A two-helix minibinder for a hydrogenase maturation protease

A phenylalanine in a loop marks this site on the hydrogenase maturation protease from Flavobacteriaceae. Beside it, helices present a patch of isoleucine, leucine and tyrosine side chains, bordered by charged residues. The binding effects and structures described here all come from computation, and none has been measured.

Target sequence: MKDYETKILLLGIGNSGRSDDGLGWAFLDAMQDKLTSEFDLEYRYQLQIEDAELISNYDVVYFIDAHLDQFAQGYHLEPCLPLRTESFSTHQLDPRTVVYLCESIYNKRPETFTLGISGVAFDLNIGISAQAKSNLSNALNFFENSILELTINK

Starting binder, 65 residues: PSYAEQAQELRKELVALIRQLRDARRGNSPAAPAIFERWLETLLILFAVMSLDAPFRRAGGHYGR

Computed backbone of the complex, before any changes:
């Protein structure tokens, strides 16, 4: 069935009880009241095989997660290319594996990206470090200006 | 049946197993590990069948050529 409206998923991954590992969820929380109707939000602690079906319903998907690398702007957006693997476990999946399963099982290939937000503290603690809050702010501004503003300013 | 037809049937089975697994996890069913194991087994068979079907897929991006 042809989709007359582009459907976009923001899939936030993380654990708010582990300091900066909550960045993906914090991104979604900050965005939820700013999004237009083509956007859906989903929160995950970790990706599972059933997420291949979820993403098969969208034209565009952003996997949003904390990242160990310290990016110059505090974040990095890149295409999420499918990664074939024949070694699976019952714990979390790489976003690239989820994309591969979506293609292999559902014959669907959404346009998929990872948005990594640099984190510095990952201990058991509630709250995002000051550096990570700055990185989150940069990621939010980028997304608003590069994605949402184009949609809103039509 | 052709490799393309076998792959199509395996995909249908995989979709059903994914949905069963999701329901089992939501219900905290002790069957969830067994469903996952069957899903994985079925997925590996799909990968094998897709490898045998590779000439048709590469030759034009067609299924069931």
């Amino acid at each position: 069935m042809k989709d007359y409206e582009t459907k976009i998923l923001l899939l936030g991954i993380g654990n708010s009880g582990r300091s900066d590992d909550g960045l993906g969820w914090a991104f979604l929380d900050a965005m939820q009241d700013k999004l237009t109707s083509e956007f859906d939000l989903e929160y995950r602690y970790q990706l599972q095989i059933e997420d291949a079906e979820l993403i098969s319903n969208y034209d565009v998907v952003y996997f949003i997660d904390a990242h160990l690398d310290q990016f110059a702007q505090g974040y990095h957006l890149e295409p999420c290319l499918p990664l074939r693997t024949e070694s699976f476990s019952t714990h979390q999946l790489d976003p690239r594996t989820v994309v591969y399963l979506c293609e292999s099982i559902y014959n669907k290939r959404p346009e998929t990206f990872t948005l990594g937000i640099s984190g510095v503290a990952f201990d058991l603690n509630i709250g995002i470090s000051a550096q990570a809050k700055s990185n989150l702010s940069n990621a939010l501004n980028f997304f608003e200006n590069s994605i949402l503003e184009l949609t809103i300013n039509k | 049946p052709s490799y393309a037809e076998q792959a199509q049937e395996l995909r249908k089975e995989l979709v059903a197993l994914i949905r069963q697994l999701r329901d089992a996890r939501r219900g905290n069913s002790p069957a969830a590990p067994a469903i996952f194991e069957r899903w994985l087994e079925t997925l590996l068979i799909l990968f094998a069948v897709m490898s045998l079907d590779a000439p048709f897929r590469r030759a034009g991006g067609h299924y069931g050529r």

On the binder's first helix, Leu14, Val15, Ile18 and Leu21 cover target Ile49, Ile105 and Tyr106, while Arg19, Arg22 and Arg25 pair with target Glu50 or Glu53. The second helix lies against target Phe88, the loop phenylalanine, and the adjoining patch. Each mutant is made from and compared with the working design, the best sequence up to that point.

Arg11Met, in the first helix, gives a poorer predicted binder. The arginine hydrogen-bonds to the backbone of target Ser104 and rests on Ile105. Methionine cannot donate that bond, a plausible cost, although the mutant cannot be placed reliably on the target.

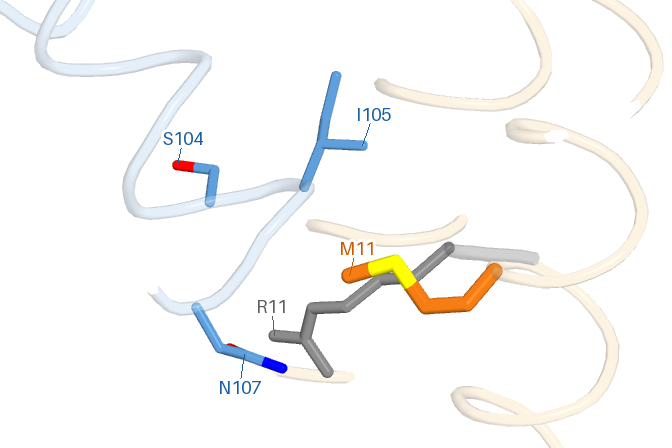
Arg11Met is overlaid on the earlier pose near target Ser104 and Ile105, with the old side chain gray, the new one orange and target residues blue. Each close-up shows one of several predicted models, with close polar atoms joined by dashes; some don't hold up in repeat predictions, and the text doesn't count them.

Val15Ile is predicted to bind about as well as the working design. The larger side chain keeps valine's contact with target Tyr106 and adds Ile105, while binder Phe47 reaches target Arg84. The extra contact brings no evident gain, so valine stays.

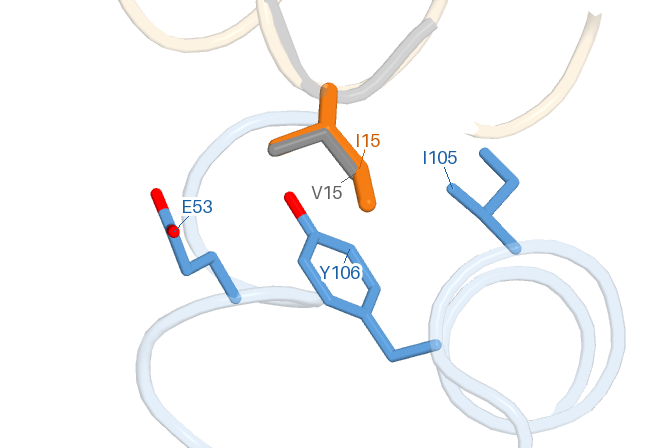
Val15Ile is shown with target Glu53, Ile105 and Tyr106.

Met50Asn, in the second helix, also leaves predicted binding much the same. Methionine only grazes target Ser104 and asparagine finds no lasting partner, so little seems to be at stake. Methionine is retained.

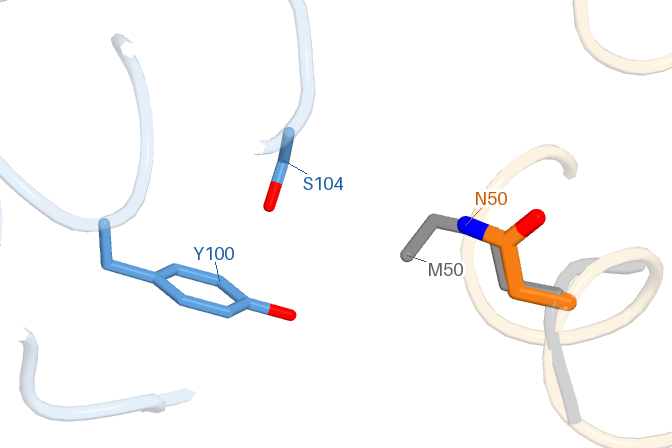
Met50Asn appears beside target Tyr100 and Ser104.

The Arg11His mutant is less likely to bind, by the model, and has no dependable pose. Histidine can donate hydrogen bonds but is shorter than arginine. Taken with methionine, it suggests that meeting the backbone of target Ser104 requires both a donor and reach.

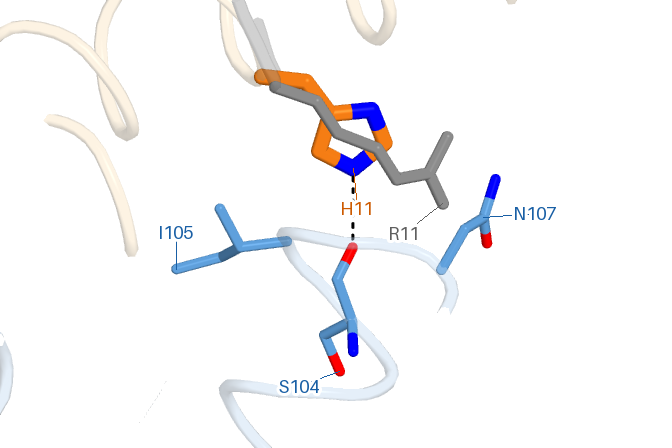
Arg11His is drawn with target Ser104, Ile105 and Asn107.

Ser51Asp makes a far better predicted binder and becomes the working design. Serine has no regular partner, whereas aspartate forms a salt bridge with target Arg84. Binder Phe47 also settles against Arg84, and binder Met50 against target Ser104, so the charge pair probably anchors this end of the second helix.

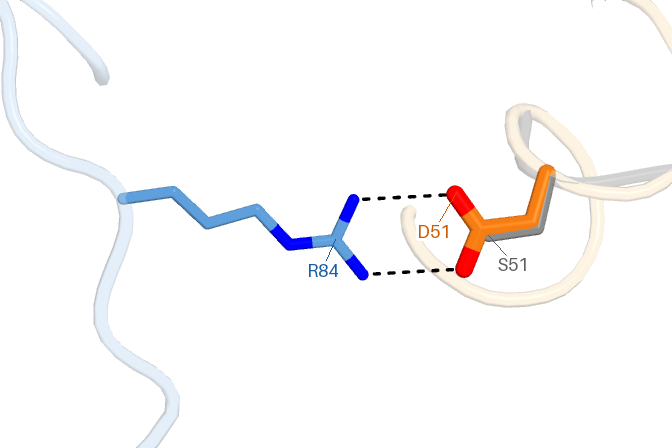
Ser51Asp is shown with target Arg84.

Together, Arg19Val and Leu40Asp are predicted to make binding far worse. Valine gives up the salt bridge to target Glu53, and aspartate scarcely reaches the target Phe88 ring on which leucine rests. A carboxylate is costly to strip of water beside a nonpolar face, but either change could be responsible.

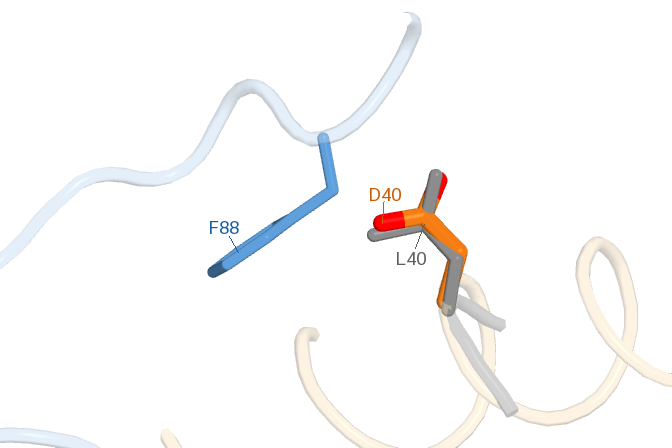
Leu40Asp appears beside target Phe88.

With Arg25Thr, the design is about as likely to bind, by the model, and arginine stays. Threonine loses a hydrogen bond to target Gln48 and a salt bridge to Glu50, and the second helix sheds some nonpolar contact. The contacts do not explain why these losses are tolerated.

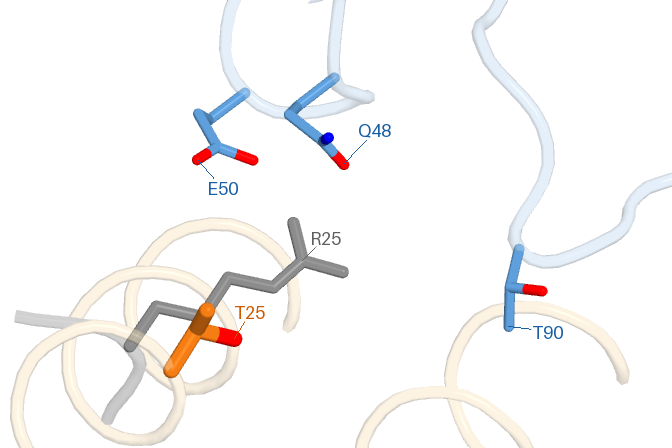
Arg25Thr is drawn with target Gln48, Glu50 and Thr90.

Ile18Met yields a comparable predicted binder and is not kept. In the working design, this first-helix isoleucine touches target Glu50 and Tyr106, while methionine touches Ile49, Ile105 and Tyr106. Binder Trp39 loses its own contact with Ile105, so packing may simply be redistributed.

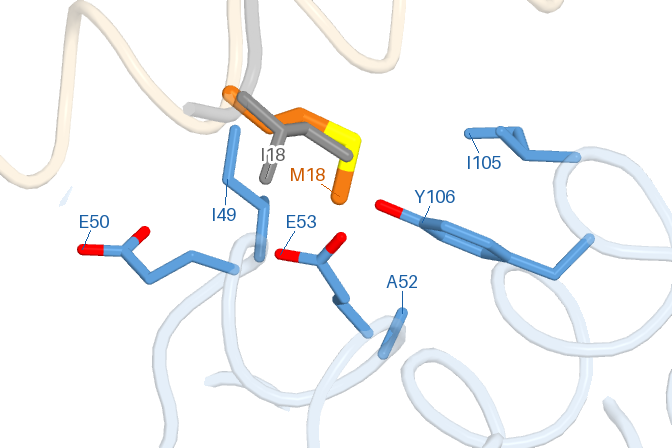
Ile18Met sits among target Ile49, Glu50, Ile105 and Tyr106.

Trp39Thr is predicted to bind better and is carried forward. From the second helix, tryptophan spans target Ile49, Phe88, Leu101 and Ile105, whereas threonine only brushes Ile49. Elsewhere, binder Phe47 gains target Phe88, binder Leu21 leaves Ile49, and binder Asp51 nears the like charge of target Glu86. Removing the bulky ring may let the helix seat differently, though the contacts alone do not account for the gain.

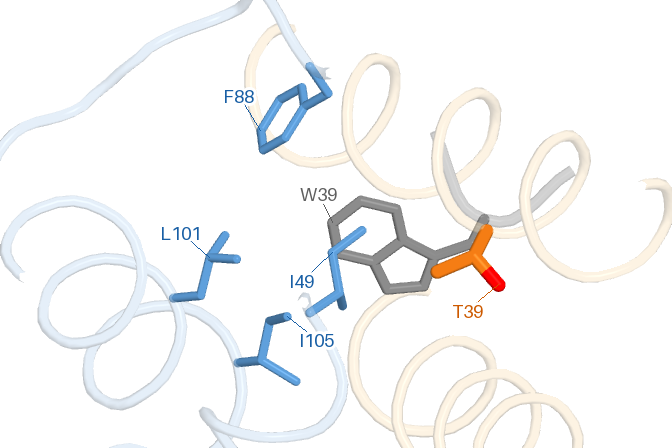
Trp39Thr is shown with target Ile49, Phe88, Leu101 and Ile105.

Combining Phe47Gln with Asp51Gly gives a far poorer predicted binder. The phenylalanine lies against target Arg84, Glu86, Phe88 and Tyr100. Glutamine keeps only Phe88, adding a hydrogen bond to the backbone of target Thr85. Glycine removes the Arg84 salt bridge and may loosen the helix, and the separate costs cannot be told apart.

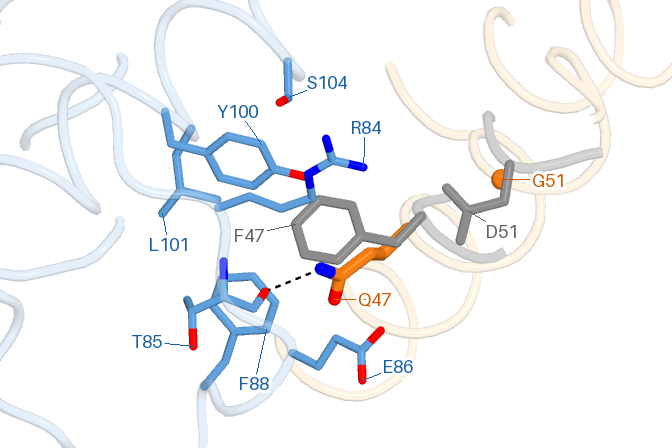
Phe47Gln and Asp51Gly appear with target Arg84, Thr85, Glu86, Phe88 and Tyr100.

By the model, Arg19Leu is far less likely to bind. Leucine cannot replace arginine's salt bridge with target Glu53, and no trustworthy pose emerges. Losing a positive charge near this acidic edge may matter, as it may in the earlier valine mutant.

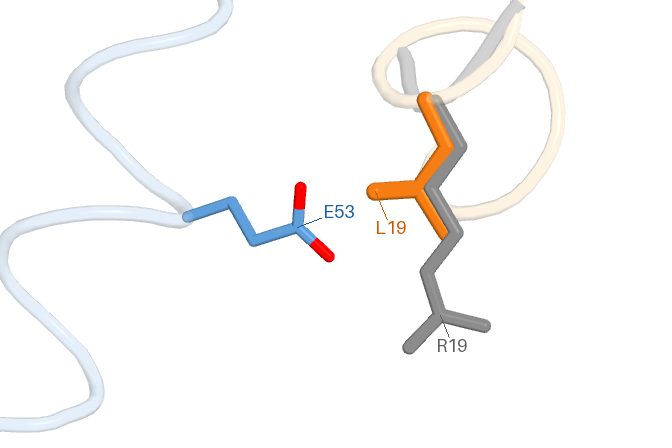
Arg19Leu is overlaid on the earlier pose beside target Glu53.

Leu21Lys is predicted to bind about equally well, so leucine remains. Both side chains lie against target Glu50, and lysine adds a salt bridge to it and a hydrogen bond to Gln48. Binder Arg25, however, loses its own bond to Gln48, and binder Phe36 leaves target Ile49, suggesting an even trade.

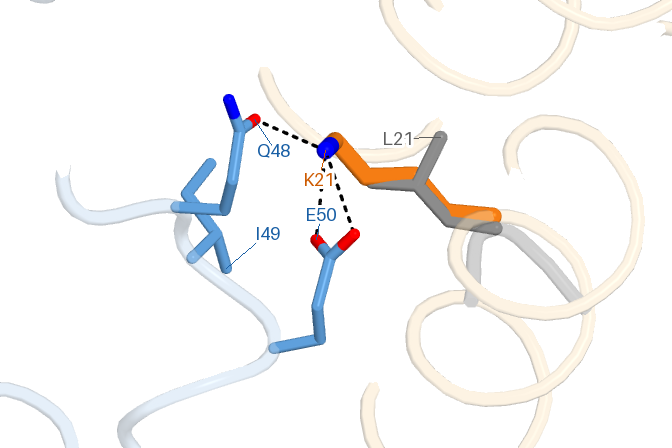
Leu21Lys is drawn with target Gln48, Ile49 and Glu50.

Leu46Val produces a far poorer predicted binder. This second-helix leucine only skims target Ser104 and Ile105, yet with valine that touch disappears and the binder shifts on the target. Valine is shorter and less suited to helices, so leucine may support the shape that presents the other side chains.

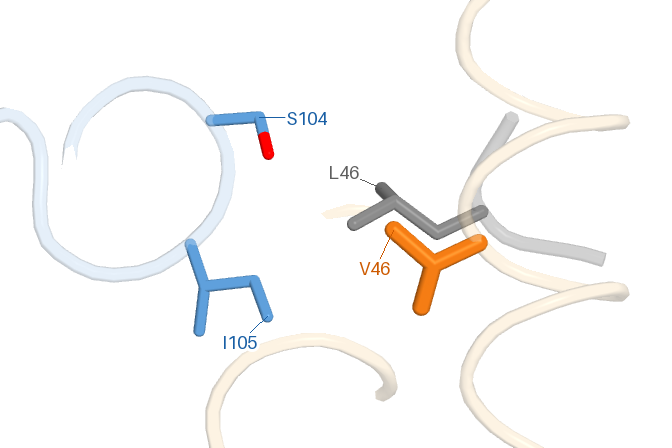
Leu46Val appears near target Ser104 and Ile105.

The mutant carrying Phe36Arg and Leu40Val is more likely to bind, by the model, and becomes the working design. Phenylalanine rests on target Ile49, Ser89 and Thr90. Arginine keeps Ile49, lies along His91, and hydrogen-bonds to His91 and the backbone of Phe88 and Thr90. Valine preserves leucine's contact with Phe88.

A long hydrogen-bond donor seems suited to this loop, but neither change is tested alone. Binder Arg19 also loses its salt bridge here, so that bond by itself is unlikely to explain the cost of Arg19Leu.

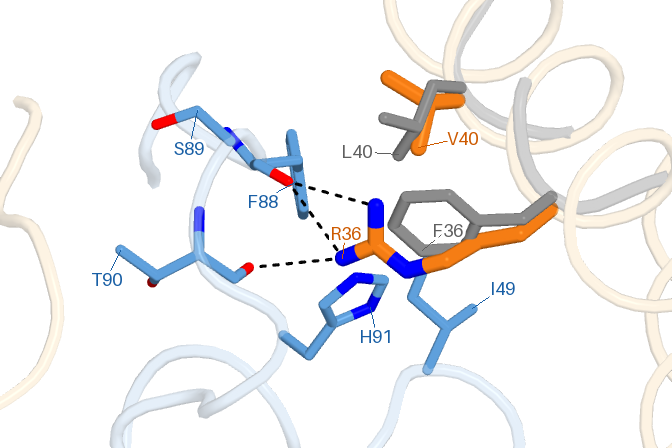
Phe36Arg and Leu40Val are shown with target Ile49, Phe88, Ser89, Thr90 and His91.

Arg11Leu with Arg25Thr is predicted to bind far worse, and its placement is uncertain. The changes remove the arginines that bond to target Ser104 at one end of the patch and to Gln48 and Glu50 at the other. The single mutants point toward position 11, although they were made in earlier working designs.

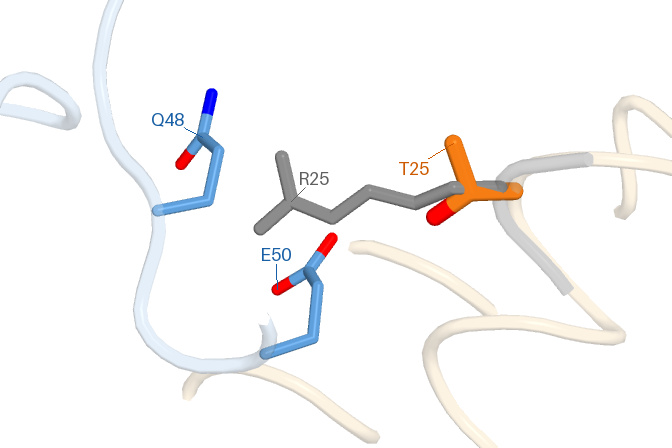
Arg25Thr is overlaid on the earlier pose near target Gln48 and Glu50.

Pairing Ile18Pro with Leu44Met makes a far poorer predicted binder. Proline retains target Glu50 but loses isoleucine's contacts with Ile49, Ile105 and Tyr106, while methionine keeps target Phe88 and loses Glu86. Binder Arg19 regains its salt bridge and the Val15 backbone bonds to target Tyr106, evidently without compensating. Proline may distort the first helix, though its effect is not isolated.

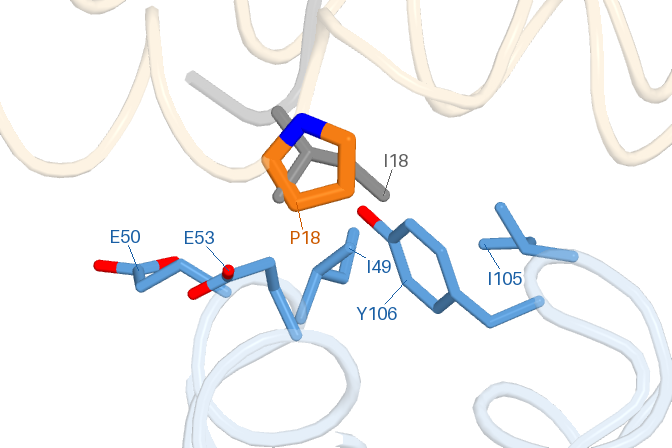
Ile18Pro sits among target Ile49, Glu50, Ile105 and Tyr106.

Arg22Lys is about as likely to bind as the working design, by the model, and is not adopted. Lysine packs less against target Glu53 but keeps the salt bridge to it and the contact with Glu50, so either positive side chain appears to serve.

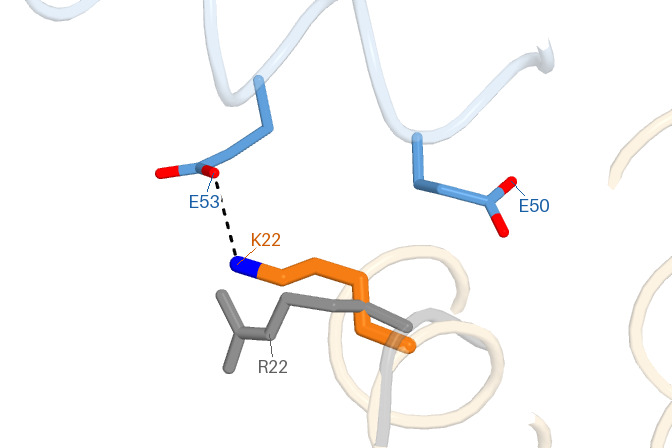
Arg22Lys is drawn with target Glu50 and Glu53.

The best design overall carries Phe36Arg, Trp39Thr, Leu40Val and Ser51Asp, and is a far better predicted binder than the start, with a confidently modelled interface.

Final sequence: PSYAEQAQELRKELVALIRQLRDARRGNSPAAPAIRERTVETLLILFAVMDLDAPFRRAGGHYGR

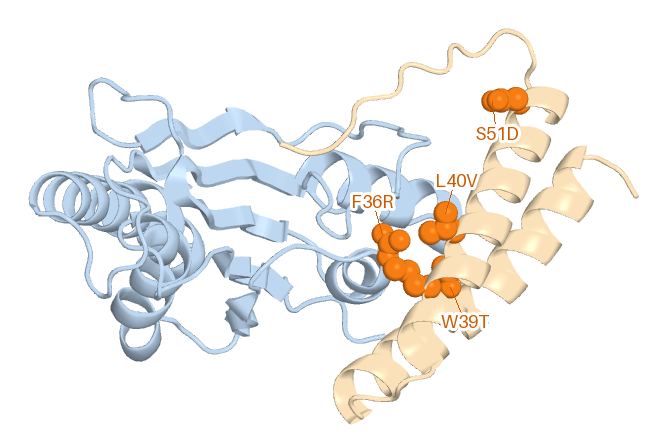
The final complex shows the target in pale blue and the binder in pale orange, with side chains that differ from the start as orange spheres.

For this target, the predictions favor a nonpolar center flanked by well-placed polar groups. On the binder's first helix, Leu14, Val15 and Ile18 cover target Ile49, Ile105 and Tyr106, with similar nonpolar residues tolerated at 15 and 18. Arginine is preferred at 11, where it meets the target backbone, and at 19, for less certain reasons. Position 22 accepts arginine or lysine opposite target Glu53, and 21 and 25 each tolerate a different kind of side chain.

On the second helix, the clearest predicted gain comes from aspartate at 51, facing target Arg84. Threonine is preferred to bulky tryptophan at 39, and arginine at 36, bonding to the target loop, is favored together with valine at 40. Binder Val40, Leu43, Leu44 and Phe47 give target Phe88 its nonpolar surroundings. The predictions argue against replacing Arg11 or Arg19, or shortening Leu46 to valine. On the weaker evidence of paired changes, they also disfavor proline at 18, an acid at 40, and losing the ring at 47 along with the acid at 51.